The starting design was a 65-residue helical minibinder against a bacterial DUF4406 domain-containing protein.

Target sequence: MRLYLAGPMTGYPDYNYPAFFAAADALRHAGYTILNPADIGLHPTWTWADYMRVGLDTLTTHAEAVAVLPGWEASRGARLEVRLARRLGLRVHTVFTWHALTPLFIPRRFTWSASAASVARILDSQ

Starting binder sequence: SAEERRKREILQAYLDEMTEVERELIAAGMEPEVRSPGPSGESYLSDEEQERLLRAIDEAAEAAQ

The two are predicted to dock like this:
């Protein structure tokens, strides 16, 4: 399940990139696929609108839901992203809530040592 | 599909409004400041321009229903 991260960047230490990367790591370990705006990186010639165009296209084209970081309500960019996501019918939850919802959205994964046949035998042995 | 077209219409209406806001700033003699980062962060936009963009999203969503 592909989650787009939305949260404040401007006005935070290091543009809040550590919080974005930490959230991405936590949710990826839970089994989500994360679309992280902090991965866009720094583009010295870009305006704010250039970043938003890339982010909104990613959100509209690839995201299945949105995870919000603390402070998103005061962020102009994050509020636009959340408004669009809700109008697109996407679920919007906090990073904490998505982590808690993992059993509902992330199927039990095959282990690296399991084949399809081995997994089928495990499921049938119940 | 009809749902994919609806989503692209909503996005396009927002992108068009962003473009118009930038053109108005340039015409007023204010060039967009080059910013090192700024994805979903703050901008040079006023509160009125922010509300204008939020309205554009809502109006496009209503029109696409």
């Amino acid at each position: 399940m592909r989650l787009y991260l939305a949260g404040p960047m401007t006005g935070y230490p290091d543009y809040n990139y550590p919080a974005f990367f930490a959230a991405a790591d936590a949710l990826r370990h839970a089994g989500y696929t994360i679309l992280n705006p902090a991965d866009i990186g720094l583009h010295p010639t870009w305006t704010w609108a250039d970043y938003m165009r890339v982010g909104l296209d990613t959100l509209t084209t690839h995201a299945e839901a949105v995870a919000v970081l603390p402070g998103w309500e005061a962020s102009r960019g994050a509020r636009l992203e959340v408004r669009l996501a809700r109008r697109l019918g996407l679920r919007v939850h906090t990073v904490f809530t998505w982590h808690a919802l993992t059993p509902l959205f992330i199927p039990r994964r095959f282990t690296w040592s399991a084949s399809a046949a081995s997994v089928a035998r495990i499921l049938d042995s119940q | 599909s009809a749902e994919e077209r609806r989503k692209r219409e909503i996005l396009q209406a927002y992108l068009d409004e962003m473009t118009e806001v930038e053109r108005e700033l340039i015409a007023a003699g204010m060039e967009p400041e080059v910013r090192s980062p700024g994805p979903s962060g703050e901008s040079y936009l006023s509160d009125e321009e922010q509300e204008r963009l939020l309205r554009a999203i809502d109006e496009a969503a209503e029109a696409a229903q």

The binder's helix 1 lay along target residues A49 to T61 and reached L88. Helix 4 ran beside the target's arginine-rich stretch from R76 to R87. Between them, helix 3 and its flanking loops met target T10, Y15 and W48. Every structure and outcome here comes from computation rather than experiment.

## Variant 1: positions 11 and 38

Our model estimated that L11→I with G38→Y greatly diminished binding. L11 had rested against target L56 and T60, while loop residue G38 only grazed target Y51. The variant could not be placed reliably. Isoleucine suits helices less well than leucine, and tyrosine restricts a loop more than glycine, so either could have been responsible.

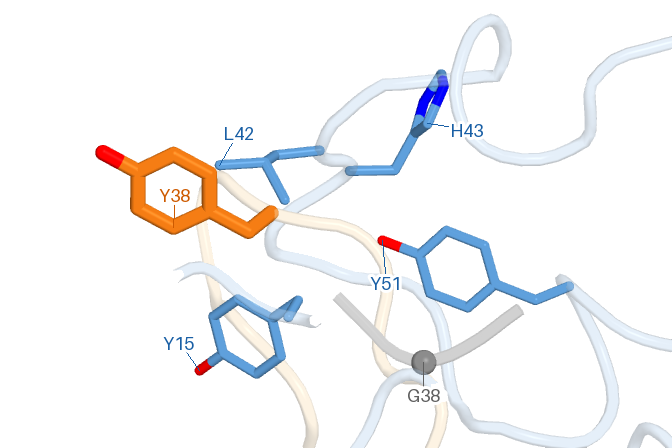
G38→Y near target Y15, L42 and Y51, with the old side chain gray, the new one orange and target residues blue. Each close-up shows one of several predicted models, with close polar atoms joined by dashes; some don't hold up in repeat predictions, and the text doesn't count them.

## Variant 2: position 37

Judged against the baseline, still the starting design, P37→L gave much weaker predicted binding. The loop proline had contacted target Y15 and L42, and the leucine variant had no dependable pose. Both side chains are nonpolar, and the contacts did not explain the drop.

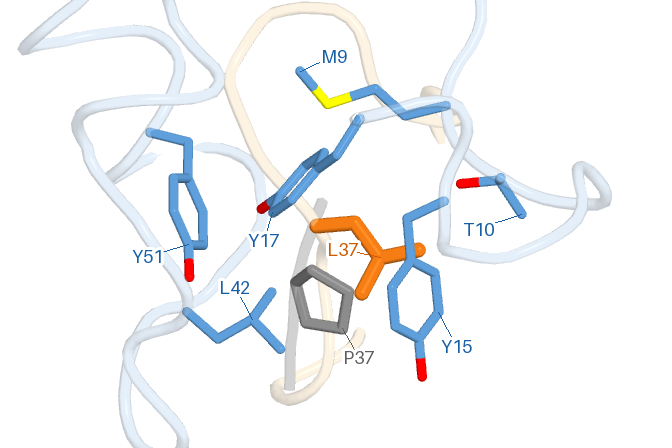
P37→L near target Y15 and L42.

## Variant 3: position 54

The takeaway for L54→P was that predicted binding deteriorated sharply. L54 had leaned on target L80 and R83, and no trustworthy complex emerged with proline. Proline lacks the backbone NH needed in mid-helix, so it probably disrupted helix 4.

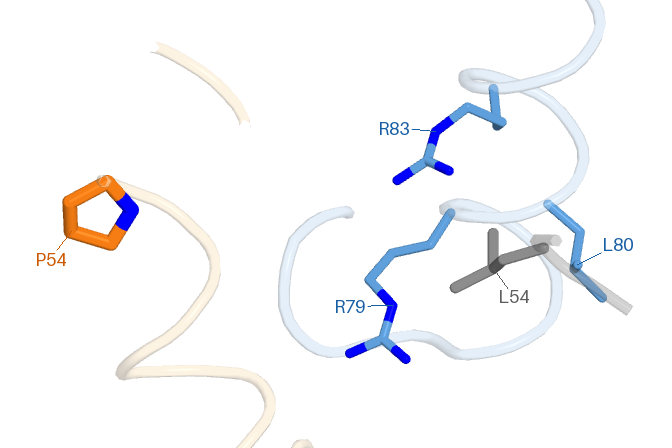
L54→P beside target R79, L80 and R83.

## Variant 4: positions 39 and 62

The effect of P39→R with E62→D on predicted binding was about neutral. Position 39 traded target P37, I40 and Y51 for packing on M9, a backbone hydrogen bond to T10 and a salt bridge with E81. D62 kept the bridge to target R87. Binder S40 and E42 lost contacts with target S75 and T10, respectively, perhaps offsetting the gains. The baseline stayed.

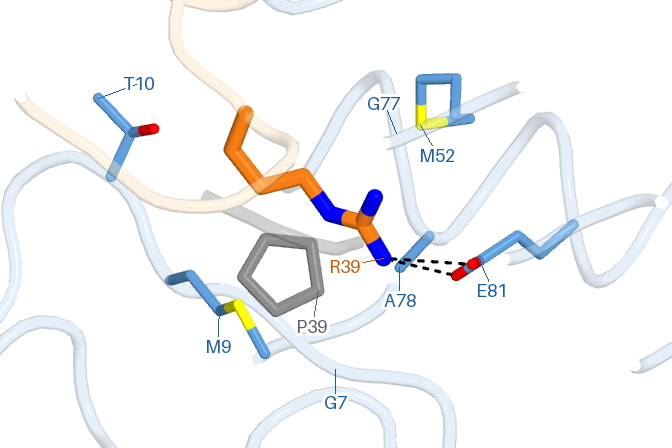
P39→R near target M9, T10 and E81.

## Variant 5: positions 42 and 45

Our model estimated that E42→R with L45→M greatly diminished binding, leaving no reliable pose. E42 had hydrogen-bonded to target T10 and the R76 backbone, and L45 had contacted target W48 and R76. A positive charge so near R76 may have been unfavorable, though the methionine could also have contributed.

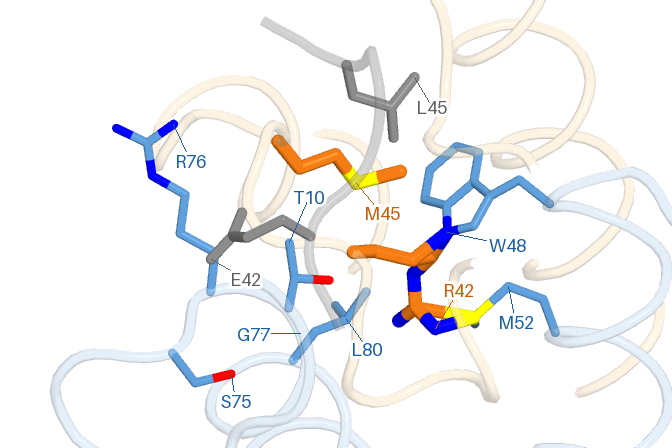
E42→R and L45→M near target T10, W48 and R76.

## Variant 6: positions 36 and 38

Against the baseline, S36→F with G38→L gave far weaker predicted binding. Both original loop residues had only brushed target Y51, and the variant's placement was uncertain. This was the second poor result involving G38, suggesting that the loop needed a small or flexible residue there, but neither variant changed it alone.

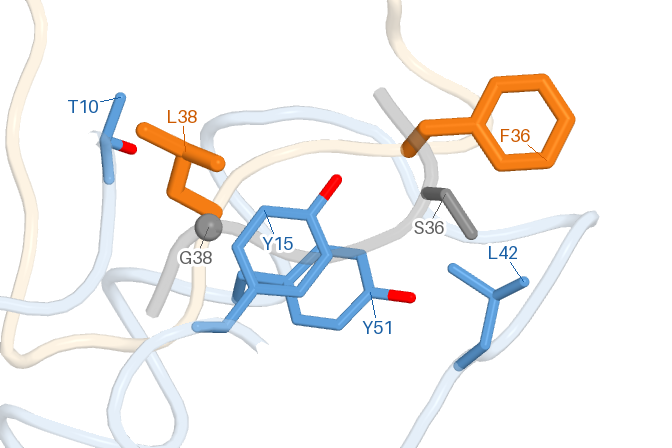
S36→F and G38→L near target Y15, L42 and Y51.

## Variant 7: position 22

For E22→M, the takeaway was a steep fall in predicted binding. E22 had touched target A49 and formed a salt bridge with target R53. No credible pose was found with methionine, which offers similar length but no charge. A polar side chain here probably helped anchor helix 1.

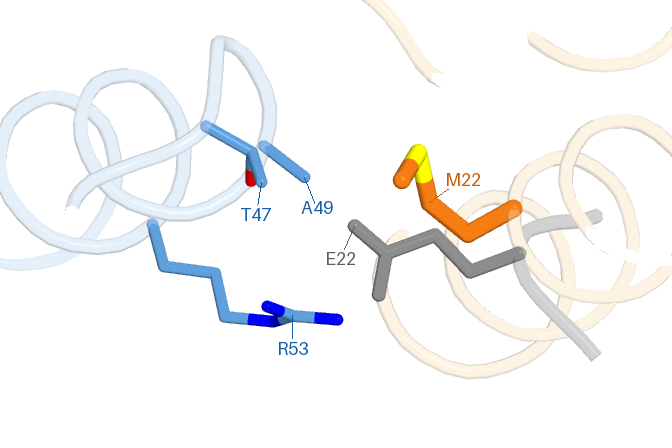
E22→M near target T47, A49 and R53.

## Variant 8: position 14

The effect of Y14→L on predicted binding was strongly favorable, and this variant became the baseline. Tyrosine had contacted target L56 and L80, whereas leucine kept only L56. Binder T19 also lost its hydrogen bond to target R53. These losses did not explain the gain, but a smaller, wholly nonpolar side chain may have fitted this leucine-rich patch better.

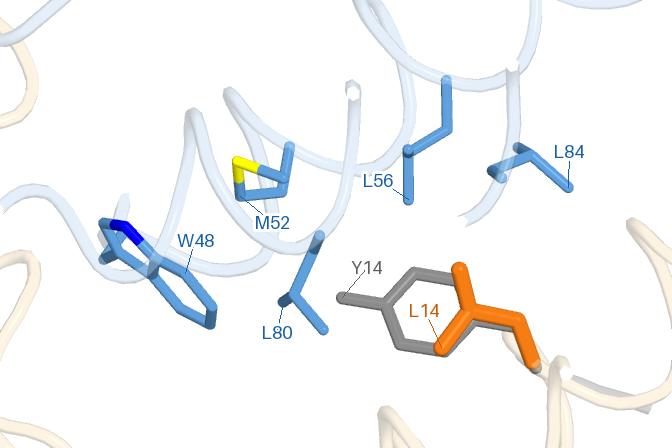
Y14→L among target M52, L56, L80 and L84.

## Variant 9: positions 37 and 54

Our model estimated that P37→A with L54→E boosted binding, and both joined L14 in the baseline. Position 37 gave up target L42 and had no steady partner. E54 lost target L80 but still lay against R83 and formed salt bridges with R79 and R83. Binder T19 regained target R53, while binder E22 and V34 picked up target T47. Charge pairing was a plausible cause, although neither substitution was tested alone.

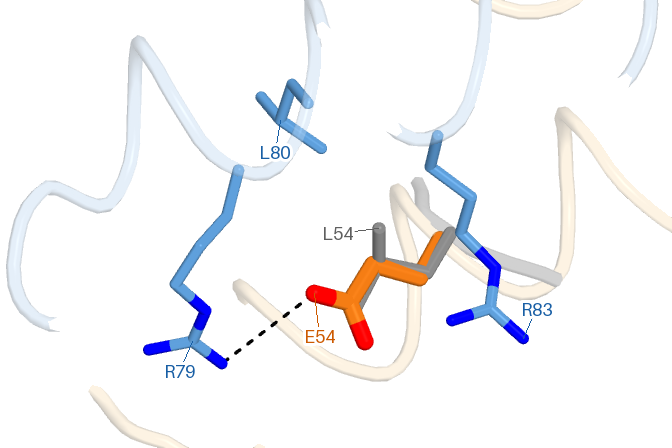
L54→E beside target R79, L80 and R83.

## Variant 10: position 61

Compared with the new baseline, A61→K gave much weaker predicted binding. Alanine had sat against target R87, and the lysine variant could not be positioned with confidence. The longer side chain may have crowded the arginine, with like charges adding to the cost.

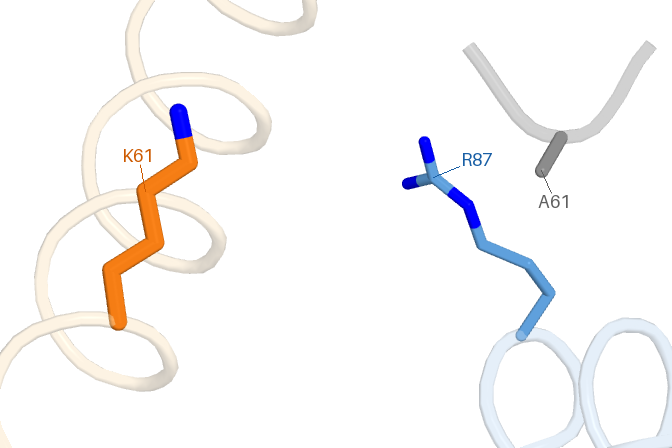
A61→K next to target R87.

## Variant 11: positions 15 and 47

The takeaway for L15→Q with D47→S was that predicted binding deteriorated badly. L15 had lain against target R53, and D47 had formed a salt bridge with target R76. Each replacement hardly reached its arginine. Binder E22 also lost packing on target T47, and binder E42 lost contacts with target T10 and R76. Either weakened arginine contact could have driven the decline.

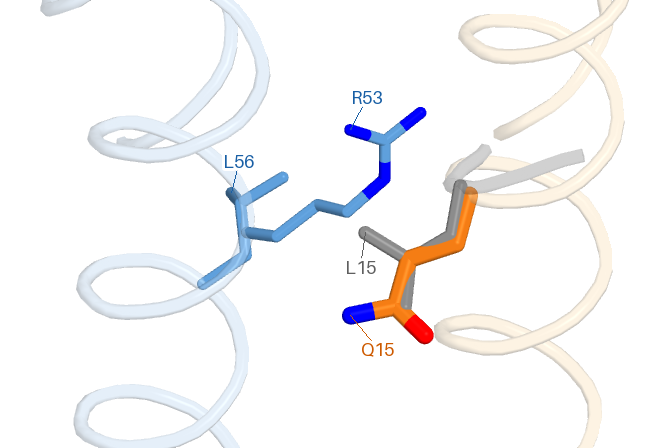
L15→Q near target R53 and L56.

## Variant 12: position 7

The effect of K7→Q on predicted binding was detrimental. Glutamine contacted target L88 just as lysine had. Farther away, binder P32 gained packing on target T47 while binder E22 and V34 lost it, and binder S40 came off target T10. Nothing in the local contacts accounted for the result.

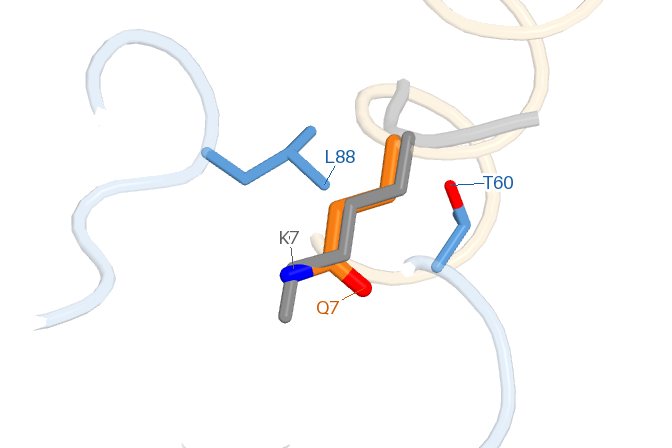
K7→Q near target T60 and L88.

## Variant 13: position 8

Our model estimated that R8→E diminished binding. Arginine had made a salt bridge with target D57 and a hydrogen bond to target T61, while glutamate held no lasting contact. Binder P39 gained target Y17, but packing on target M52 and T47 was lost. The reversed charge was probably repelled by D57.

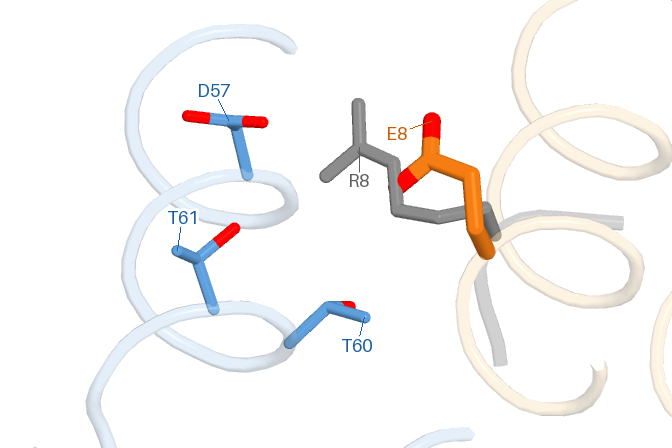
R8→E near target D57, T60 and T61.

## Variant 14: positions 37 and 40

Judged against the baseline, A37→L with S40→K made little difference to predicted binding and was not kept. L37 reached target T45, where alanine had no steady partner. K40 retained target Y15, added M9 and swapped packing on T10 for a backbone hydrogen bond. Binder G38 bonded to the target W46 backbone, but binder M18 and T19 lost contacts, possibly canceling the gains. Leucine at 37 was tolerated here, so its cost in variant 2 apparently depended on the surrounding sequence.

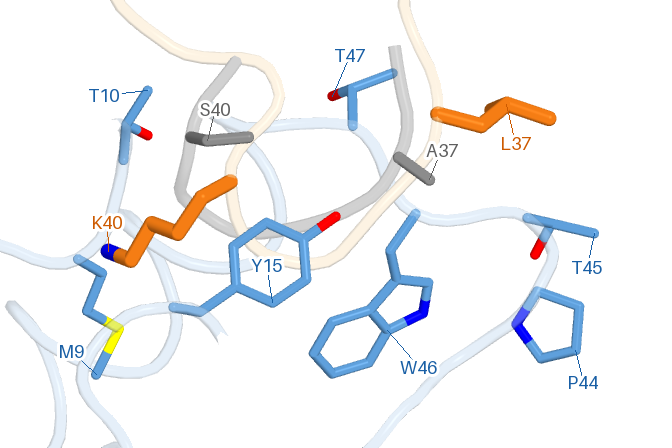
S40→K and A37→L near target M9, T10, Y15 and T45.

## Variant 15: positions 42 and 58

For E42→D with D58→L, the takeaway was a large loss of predicted binding. E42 had hydrogen-bonded to target T10, S75 and the G77 backbone while lying against W48 and R76. The shorter aspartate made only a backbone hydrogen bond to T10. Leucine at 58 lost the salt bridges to target R83 and R87, and the binder shifted on the target. Both losses could have mattered.

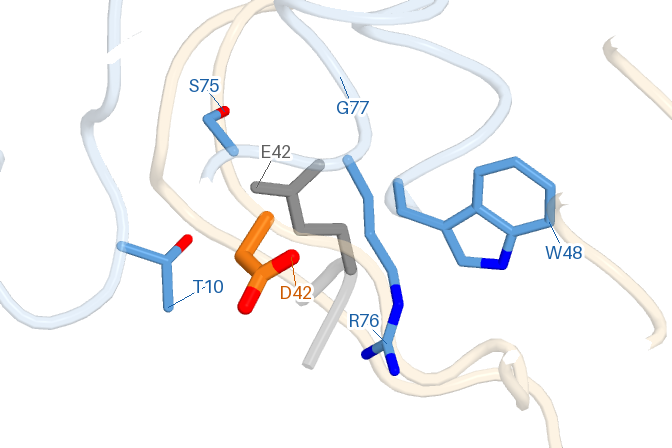
E42→D near target T10, W48, S75, R76 and G77.

## Variant 16: position 61

The effect of A61→Q on predicted binding was strongly detrimental. Glutamine still contacted target R87 and binder A37 gained target Y15, but binder M18 lost target M52 and L56, and binder E22 lost packing on target T47. Since neutral glutamine and positive lysine both fared poorly, size was a likelier explanation than charge alone.

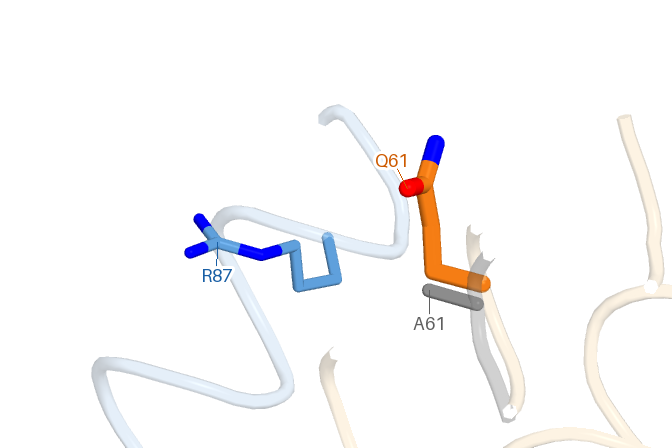
A61→Q next to target R87.

## Final design and target preferences

The best design overall was variant 9, carrying Y14→L, P37→A and L54→E. Its predicted binding was far better than that of the starting design, and its interface was modelled with confidence.

Final binder sequence: SAEERRKREILQALLDEMTEVERELIAAGMEPEVRSAGPSGESYLSDEEQERLERAIDEAAEAAQ

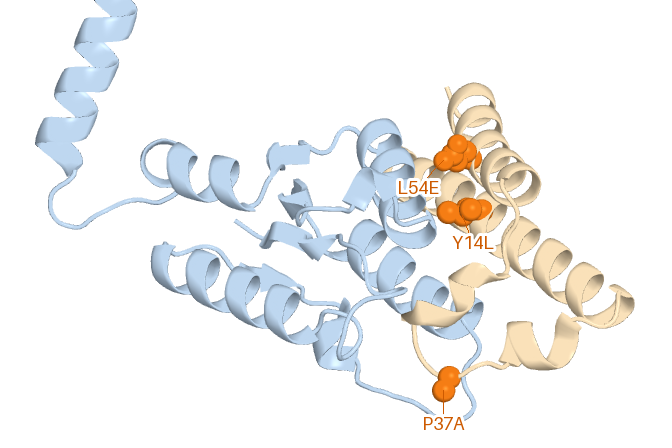
The whole final complex, with the target pale blue, the binder pale orange and side chains that differ from the start as orange spheres.

On helix 1, the predictions favored nonpolar side chains at binder positions 11, 14, 15 and 18, facing the target surface around M52, R53 and L56. Leucine in place of tyrosine at 14 was the clearest gain. Single substitutions also supported keeping K7, R8 opposite target D57, and E22 near target T47 and R53.

On helix 4, the predictions favored acidic residues facing the target's arginines: binder D47 with R76, E54 with R79 and R83, D58 with R83 and R87, and an acid at 62 with R87. Binder E42 tied helix 3 to target T10 and residues S75 to G77. The evidence for these acids came from paired substitutions, so their individual contributions remained uncertain.

The predictions argued against proline within helix 4, long side chains at 61, a negative charge at 8 and, more tentatively, bulk at 38. Extra contacts around binder positions 37 to 40 brought no predicted advantage when others were lost in exchange.